User: I'd like to understand a binding site that asks for two things at once. Greasy residues such as L55, F115 and P116 want to be covered, yet charged ones, E62, E105, E108 and K109 among them, sit close by and pay a price if buried without a partner. The target is SarZ, a bacterial transcription regulator that binds DNA, and the binder is a nanobody.
Target sequence: MMTISNKANNQSPALNAFVKLMRAAGTVNARVHGHLTEYGLTISQFGVLEALCHLGPLCQREIGNKILKSGGNITTVIANLEKRGLIKRIRNEKDQRFYEVTLTEKGEKLITVIFPKHQDIISKEFSILNPVETDELARLCKKLGRQGG
Starting nanobody sequence: DVQLVESGGGLVQPGGSLRLSCAASGRPFSLYSMGWFRQAPGKEREFVVAISWDGSTKDAVSLEGRFTISRDNAKNTVYLQINSLRPEDTAVYYCASVFGLGYRRLSEEKAYKYWGQGTLVTVSS

The two are predicted to dock like this:
Amino acid sequence: MMTISNKANNQSPALNAFVKLMRAAGTVNARVHGHLTEYGLTISQFGVLEALCHLGPLCQREIGNKILKSGGNITTVIANLEKRGLIKRIRNEKDQRFYEVTLTEKGEKLITVIFPKHQDIISKEFSILNPVETDELARLCKKLGRQGG
Amino acid sequence: DVQLVESGGGLVQPGGSLRLSCAASGRPFSLYSMGWFRQAPGKEREFVVAISWDGSTKDAVSLEGRFTISRDNAKNTVYLQINSLRPEDTAVYYCASVFGLGYRRLSEEKAYKYWGQGTLVTVSS
Repeated sequence: MMTISNKANNQSPALNAFVKLMRAAGTVNARVHGHLTEYGLTISQFGVLEALCHLGPLCQREIGNKILKSGGNITTVIANLEKRGLIKRIRNEKDQRFYEVTLTEKGEKLITVIFPKHQDIISKEFSILNPVETDELARLCKKLGRQGG
Repeated sequence: DVQLVESGGGLVQPGGSLRLSCAASGRPFSLYSMGWFRQAPGKEREFVVAISWDGSTKDAVSLEGRFTISRDNAKNTVYLQINSLRPEDTAVYYCASVFGLGYRRLSEEKAYKYWGQGTLVTVSS
């Protein structure tokens, strides 16, 4: 019964790689982000906090581009984080029609607690790969993601 | 909260070198970006050099690479190495910090929340 699966893999290396990439991405993503429920955060909410931590204040469009691409529910994600007091909106100094989203002090404290734990979870998740394999995975994913650009 | 104390300023001769320190206290500073700014007498404060929380650095092009920043997160300290000192480098040098902050914004004075009291560097012939 394993023979049929092995035959399919041998006959289409690209299809085999695609299926395995998608399955691994899904399961890894779920395991790595599972701990966020302890903080009442969805993956999208955490993504917003992470982007603001790394890049500083961003407008809503920039945040959507970093985490959701579609922007379909980014307004809701931002509103919920603001309601929790984790982010706030500030008016652009040069153009009051624009606003930027920034972390509050409460948001900064929360991220300071979460980031080390999140990094440790990712490190453990990837520990089944040796460093050479991990680097090669990153290189190959970057190559695939940058096609045409 | 975060407190910054600069040290290492003083009187130096043209062509000399000087190393300034900025000690940070109050919070672990590994997620903070740090910058050096300076203000010469009668002039506005200007950007010198900065280091992001991720270790990337940005310097003012007009200073021709004579100013180098480094950080020691274990000691919560950043350093400014100034080489080939010139009389126009005479200024009060300020350390500044802010949580996070991306490379593009490292030169923006208004992005920094915490500021030291400054240390005077005098370059005299």
How should I read the results we discuss?

Reply: As predictions only. Nothing has been measured in a lab: the structures are computed, and each effect is called from how a structure prediction model scores the interface. Residues are numbered straight along each chain, not by an antibody scheme. The starting nanobody is our first template, and the model can't place it on SarZ with any confidence, so its contacts are unknown.

User: Start with the third binding loop, CDR3. When comparing with the template, does F to Q at position 99 improve binding to the target? I gather we can't say what F99 touches.

Reply: That's right, its contacts are unknown. And no, binding is predicted to decline, so the template stays as it was. Q99 has no reliable placement either. A possible reason is that Q swaps a greasy ring for a polar amide, which gives up hydrophobic grip.

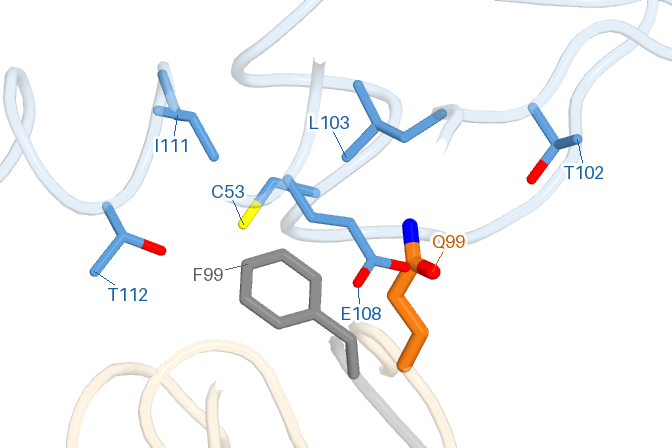
F to Q at position 99, with the old side chain in gray, the new one in orange and target residues C53, T102, L103, E108, I111 and T112 in blue. Here and below, any dashes link polar atoms that lie close in one sampled model; the description keeps to bonds found in a majority of the models.

User: If we swap in R to Y at position 105, also in CDR3, does the binder hold onto the target any differently? The old R has no dependable contacts to go by.

Reply: Yes, it is expected to lose hold, and the template is unchanged. Y105 isn't placed confidently, so the contacts can't explain it. The mutation does remove a positive charge, which may matter near a target surface with several acids.

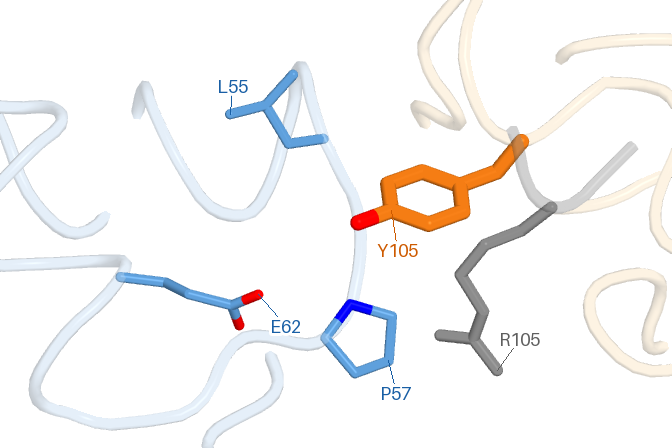
R to Y at position 105, shown with target residues L55, P57 and E62.

User: Now four mutations together: R to E at position 27 in CDR1, W to Y at 53 in CDR2, and F to L at 99 and G to W at 102 in CDR3. Does this make a better binder, given that none of the old residues has a trustworthy contact?

Reply: No, a worse one by prediction, and we keep the template. All four new residues are also without a reliable pose. Because they arrive together, the loss can't be pinned on any one of them. One suspect is E27, which reverses a charge facing an acid-rich site.

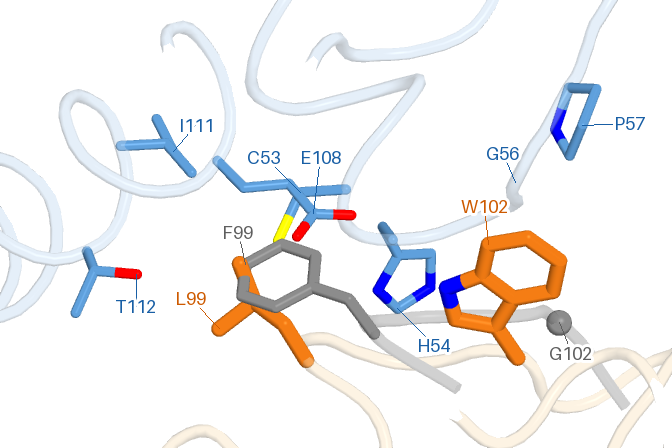
F to L at position 99 and G to W at position 102, shown with target residues C53, H54, G56, P57, E108, I111 and T112.

User: Another set of four on the same template: R to T at position 27, G to D at 102, R to Q at 105 and K to R at 110. The old contacts are still unknown. Is binding to the target improved?

Reply: No, binding is predicted to decline, and the template stands. The model finds no dependable placement for the new residues. Overall the set removes two positive charges and adds a negative one, which probably suits an acidic neighbourhood poorly, though no single mutation can be blamed.

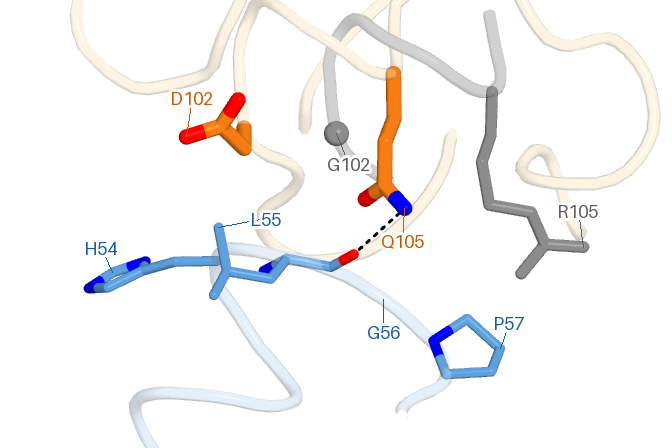
G to D at position 102 and R to Q at position 105, shown with target residues H54, L55, G56 and P57.

User: Back to position 99 alone, with F to H. It keeps a ring but makes it more polar. Does the binder hold on any differently, bearing in mind that F99's own contacts are uncertain?

Reply: Yes, the model expects it to lose hold, so the template doesn't change. H99 can't be placed confidently. As with Q, the likely trouble is polarity where a greasy side chain may be wanted.

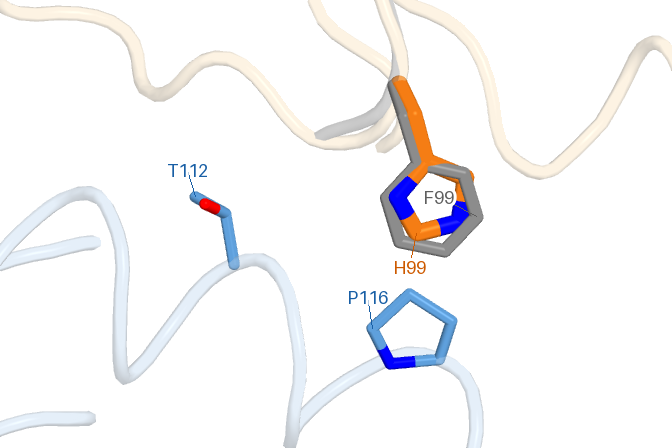
F to H at position 99, with the old binder laid onto the new pose, beside target residues T112 and P116.

User: What about W to K at position 53, F to N at 99, G to K at 102 and K to N at 110, all at once? Again, the old residues offer no sure contacts. Is it a better binder?

Reply: No, it is predicted to be a worse one, and the template is kept. There is still no reliable pose, and the four effects can't be separated. The design gives up two large aromatic side chains, W53 and F99, for a charged one and a polar one, so lost greasy surface is a reasonable guess.

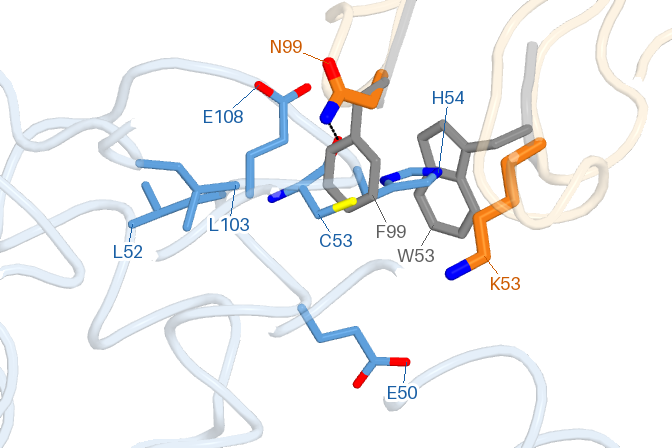
W to K at position 53 and F to N at position 99, with the old binder laid onto the new pose, beside target residues E50, L52, C53, H54, L103 and E108.

User: A gentler one: G to S at position 102, where the contacts of G are also unclear. Does it improve binding over the template?

Reply: No, binding is predicted to be on a par, so the template isn't replaced. S102 has no confident placement. The mutation adds only a small polar group, perhaps too little to matter in either direction.

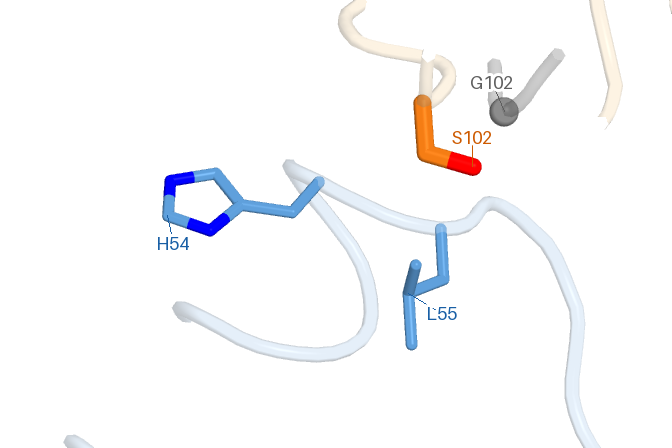
G to S at position 102, shown with target residues H54 and L55.

User: And F to L at position 99 by itself? We've seen it only in company, and F99 still has no known contacts. Does the binder hold on any differently?

Reply: Yes, it is predicted to hold on far better, and this design becomes the template. The model now gives a confident pose, in which L99 packs against the target's C53, E108 and T112. L is greasy like F but smaller and not flat, so it probably fits this spot better. Since the mutation helps alone, something among its three earlier companions probably cancelled the benefit.

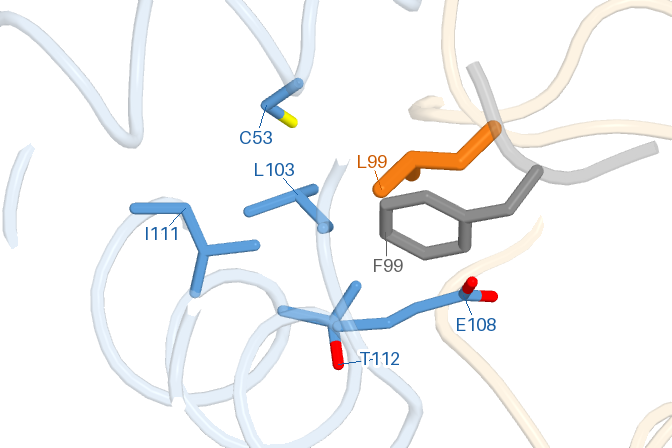
F to L at position 99, shown with target residues C53, L103, E108, I111 and T112.

User: With L99 in the template, we can finally see contacts. L31 in CDR1 sits against the target's T112, F115 and P116. Does L to R at position 31 make this a better binder?

Reply: No, a far worse one by prediction, and the template with L99 stays. The confident pose disappears altogether. The likely reason is that R brings a charge into a greasy pocket lined by F115 and P116, with no assured partner there.

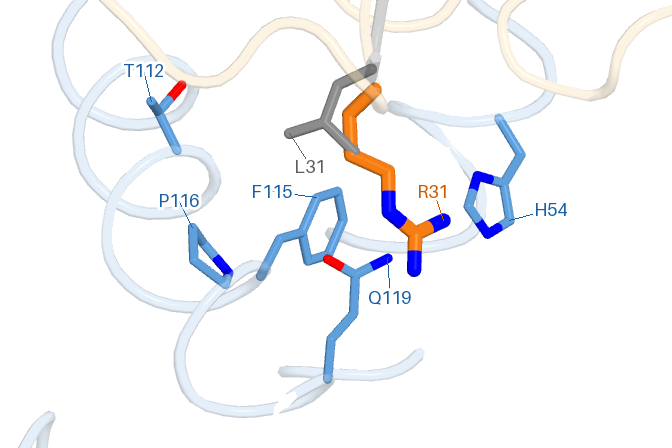
L to R at position 31, shown with target residues H54, T112, F115, P116 and Q119.

User: Next door, Y32 hydrogen-bonds to the target's E108 and packs on T112. Is binding improved by Y to D at position 32?

Reply: No, binding is predicted to decline, and the template is unchanged. D32 makes no lasting contact with the target. Nearby, the binder's R27 loses its salt bridge with the target's E105 and is no longer close to K109, and P28 comes away from P116. D is small and negative, so it can't replace the ring and would probably be repelled by E108.

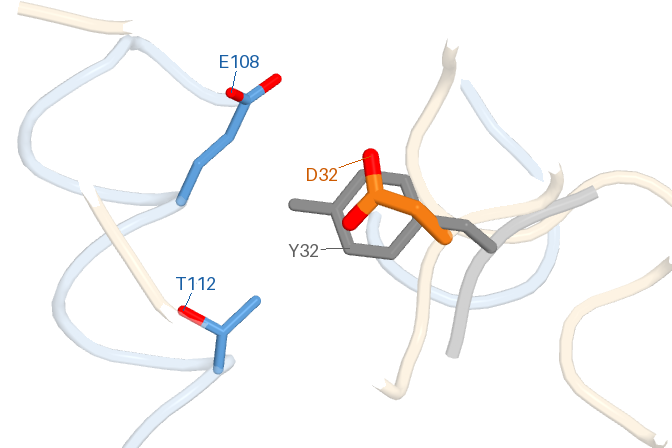
Y to D at position 32, shown with target residues E108 and T112.

User: Suppose L99, which packs on the target's C53, E108 and T112, becomes P. Does the binder hold on any differently?

Reply: Yes, it is predicted to lose hold badly, so L99 stays in the template. The pose is no longer confident. P is greasy too, but it is smaller and its ring restricts the backbone, so the loop may be unable to present itself in the same way.

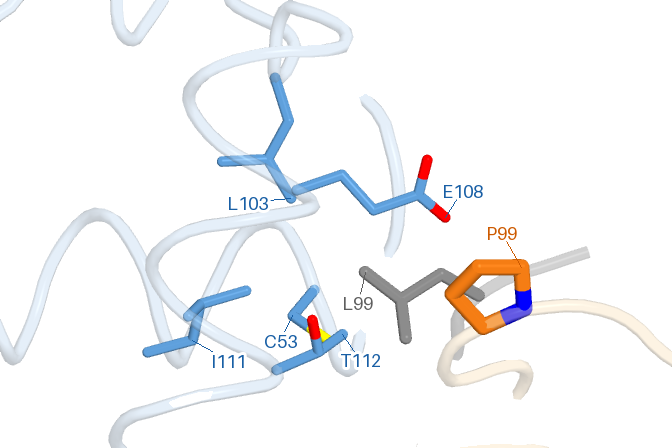
L to P at position 99, shown with target residues C53, L103, E108, I111 and T112.

User: In this template G102 makes only slight contact with the target's H54 and L55. Does G to R at position 102 make a better binder?

Reply: Yes, it is predicted to, and R102 joins L99 in the template. The new side chain packs on the target's L55, hydrogen-bonds to the backbone of P57 and forms a salt bridge with E62. R27 also stops crowding K109, a like charge. The probable reason is that R is long enough to cover a greasy residue and still pair its charge with an acid.

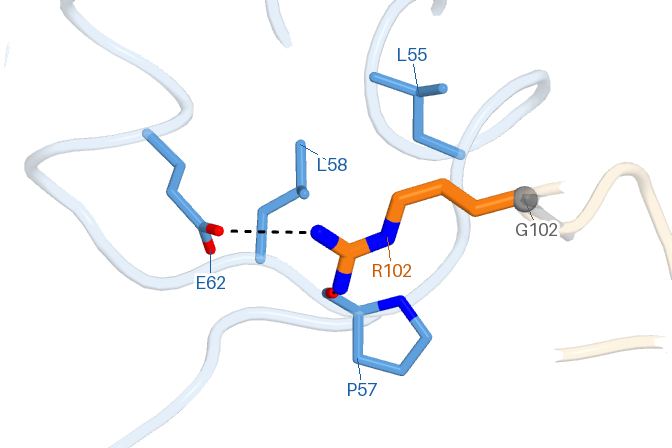
G to R at position 102, shown with target residues L55, P57, L58 and E62.

User: The binder has its own E108, not to be confused with the target's. It makes no lasting contact. Does E to R at position 108 improve binding?

Reply: No, binding is predicted to be on a par, so the template keeps E108. R108 packs on the target's K94, but the two carry like charges. Meanwhile the binder's R105 gains a salt bridge with the target's E100. Perhaps the gain and the cost roughly cancel.

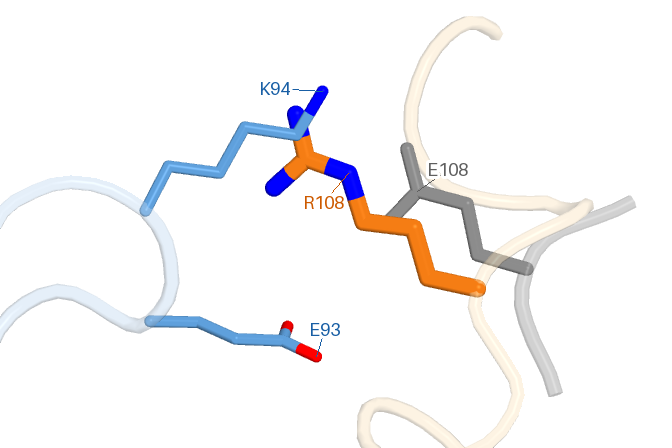
E to R at position 108 of the binder, shown with target residues E93 and K94.

User: Let's see it in a group: S to I at position 56, L to I at 101, Y to P at 103 and E to R at 108. Only L101 has a steady contact beforehand, a backbone-to-backbone hydrogen bond with the target's H54. Does the binder hold on any differently?

Reply: Yes, it is predicted to hold on better, and all four mutations enter the template. I101 keeps the bond to H54, while I56 and P103 touch nothing steadily. R108 again lies near K94, and R105 again pairs with E100. Those last changes also came with R108 alone, which didn't help, so the contacts don't explain the gain. It may lie in the other three mutations or in the combination.

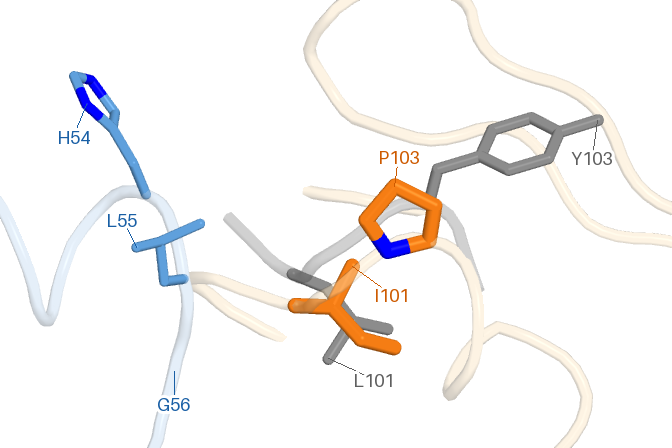
L to I at position 101 and Y to P at position 103, shown with target residues H54, L55 and G56.

User: Position 99 once more, in this new setting. L99 still packs on the target's C53, E108 and T112. Does L to F make a better binder?

Reply: No, a far worse one by prediction, and L99 stays. F99 actually touches more of the target, adding L103 and I111. But L31 loses P116, and Y32 loses both its hydrogen bond to E108 and its packing on T112. The bulkier ring probably pushes those neighbours out of place, so more contact at one position isn't a better interface overall.

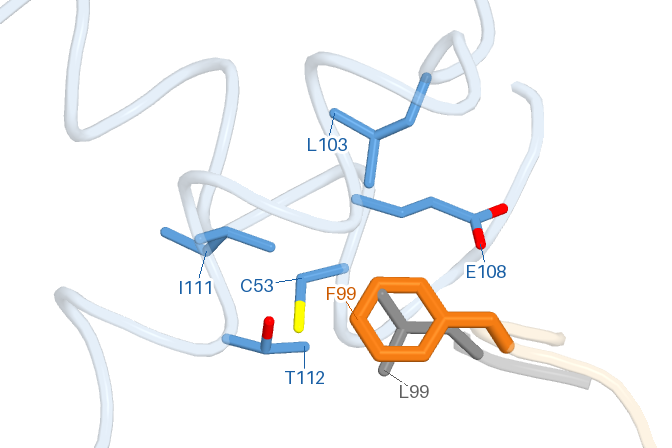
L to F at position 99, shown with target residues C53, L103, E108, I111 and T112.

User: Four more together: K to L at position 58, I to G at 101, P to E at 103 and R to D at 104. I101 has its backbone bond to the target's H54, and the other three touch nothing steadily. Is binding improved?

Reply: No, binding is predicted to decline, and the template remains. G101 keeps the bond to H54, and the other new residues make no steady contact. What goes is a backbone-to-backbone hydrogen bond between R102 and the target's L55. The set also makes the binder more negative, which may suit this acidic site poorly, but the mutations can't be judged one by one.

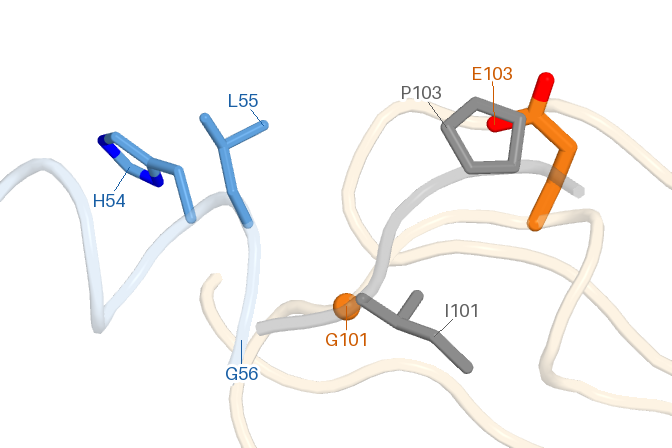
I to G at position 101 and P to E at position 103, shown with target residues H54, L55 and G56.

User: G100 bonds backbone to backbone with the target's C53. If we swap in L at position 100, does the binder hold on any differently?

Reply: Yes, it is predicted to lose hold, so G100 stays. L100 packs on the target's C53 and F115, and its backbone now bonds to H54, but the whole pose shifts. W53 moves from H54 to F115 and Q119, and L99 gains I111, while L31 loses F115 and Y32 loses T112. A side chain where G had none probably forces the loop to move, and the new contacts don't make up for it.

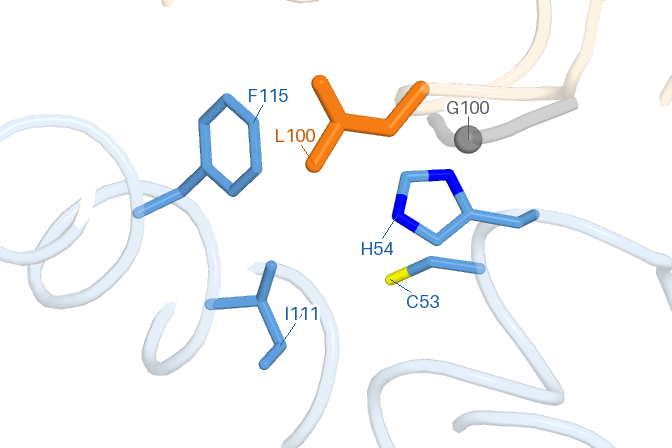
G to L at position 100, with the old binder laid onto the new pose, beside target residues C53, H54, I111 and F115.

User: So which design do we end with?

Reply: The template as it now stands, which is the best of all. It carries I56, L99, I101, R102, P103 and R108, and is predicted to bind far better than the starting nanobody, with a confident interface. Whether it truly binds is unknown.
Final nanobody sequence: DVQLVESGGGLVQPGGSLRLSCAASGRPFSLYSMGWFRQAPGKEREFVVAISWDGITKDAVSLEGRFTISRDNAKNTVYLQINSLRPEDTAVYYCASVLGIRPRRLSREKAYKYWGQGTLVTVSS

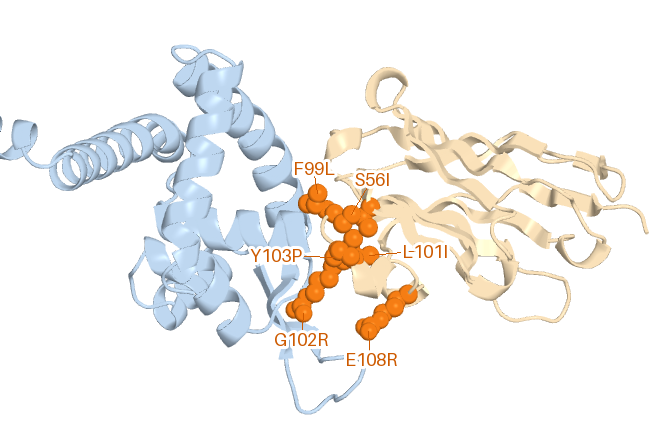
The whole final complex, with the target in pale blue, the binder in pale orange and the side chains that differ from the start as orange spheres.

User: Then what does this target want from a binder?

Reply: The predictions favor a greasy centre with positive charge around it. Position 99 wants L, set against C53, E108 and T112 of the target. F, H, Q and P all fare worse there. Position 31 also wants a greasy side chain, against T112, F115 and P116, and R is strongly disfavored.

At position 32, Y does two jobs, packing on T112 and hydrogen-bonding to the target's E108, and D can do neither. W53 packs on H54 and bonds to its backbone, though its replacements were tried only in groups.

Around that centre, positive side chains meet the target's acids: R27 and K113 pair with E105 and E108, R102 with E62, and R105 with E100. R102 has the clearest support, since it helps when added alone. Y at 105 hurts, while changes at 27 were tried only in company. Positive charge isn't good everywhere, though: R108 lies near K94 and brings no gain by itself.

The loop's backbone matters too. G100, I101 and R102 bond to C53, H54 and L55, and the predictions favor keeping position 100 as G. I56, I101 and P103 arrived together with R108, so their separate worth is unsettled.

What to avoid, then, is charge in the greasy pocket, acids facing E105 and E108, and bulk that pushes good neighbours aside.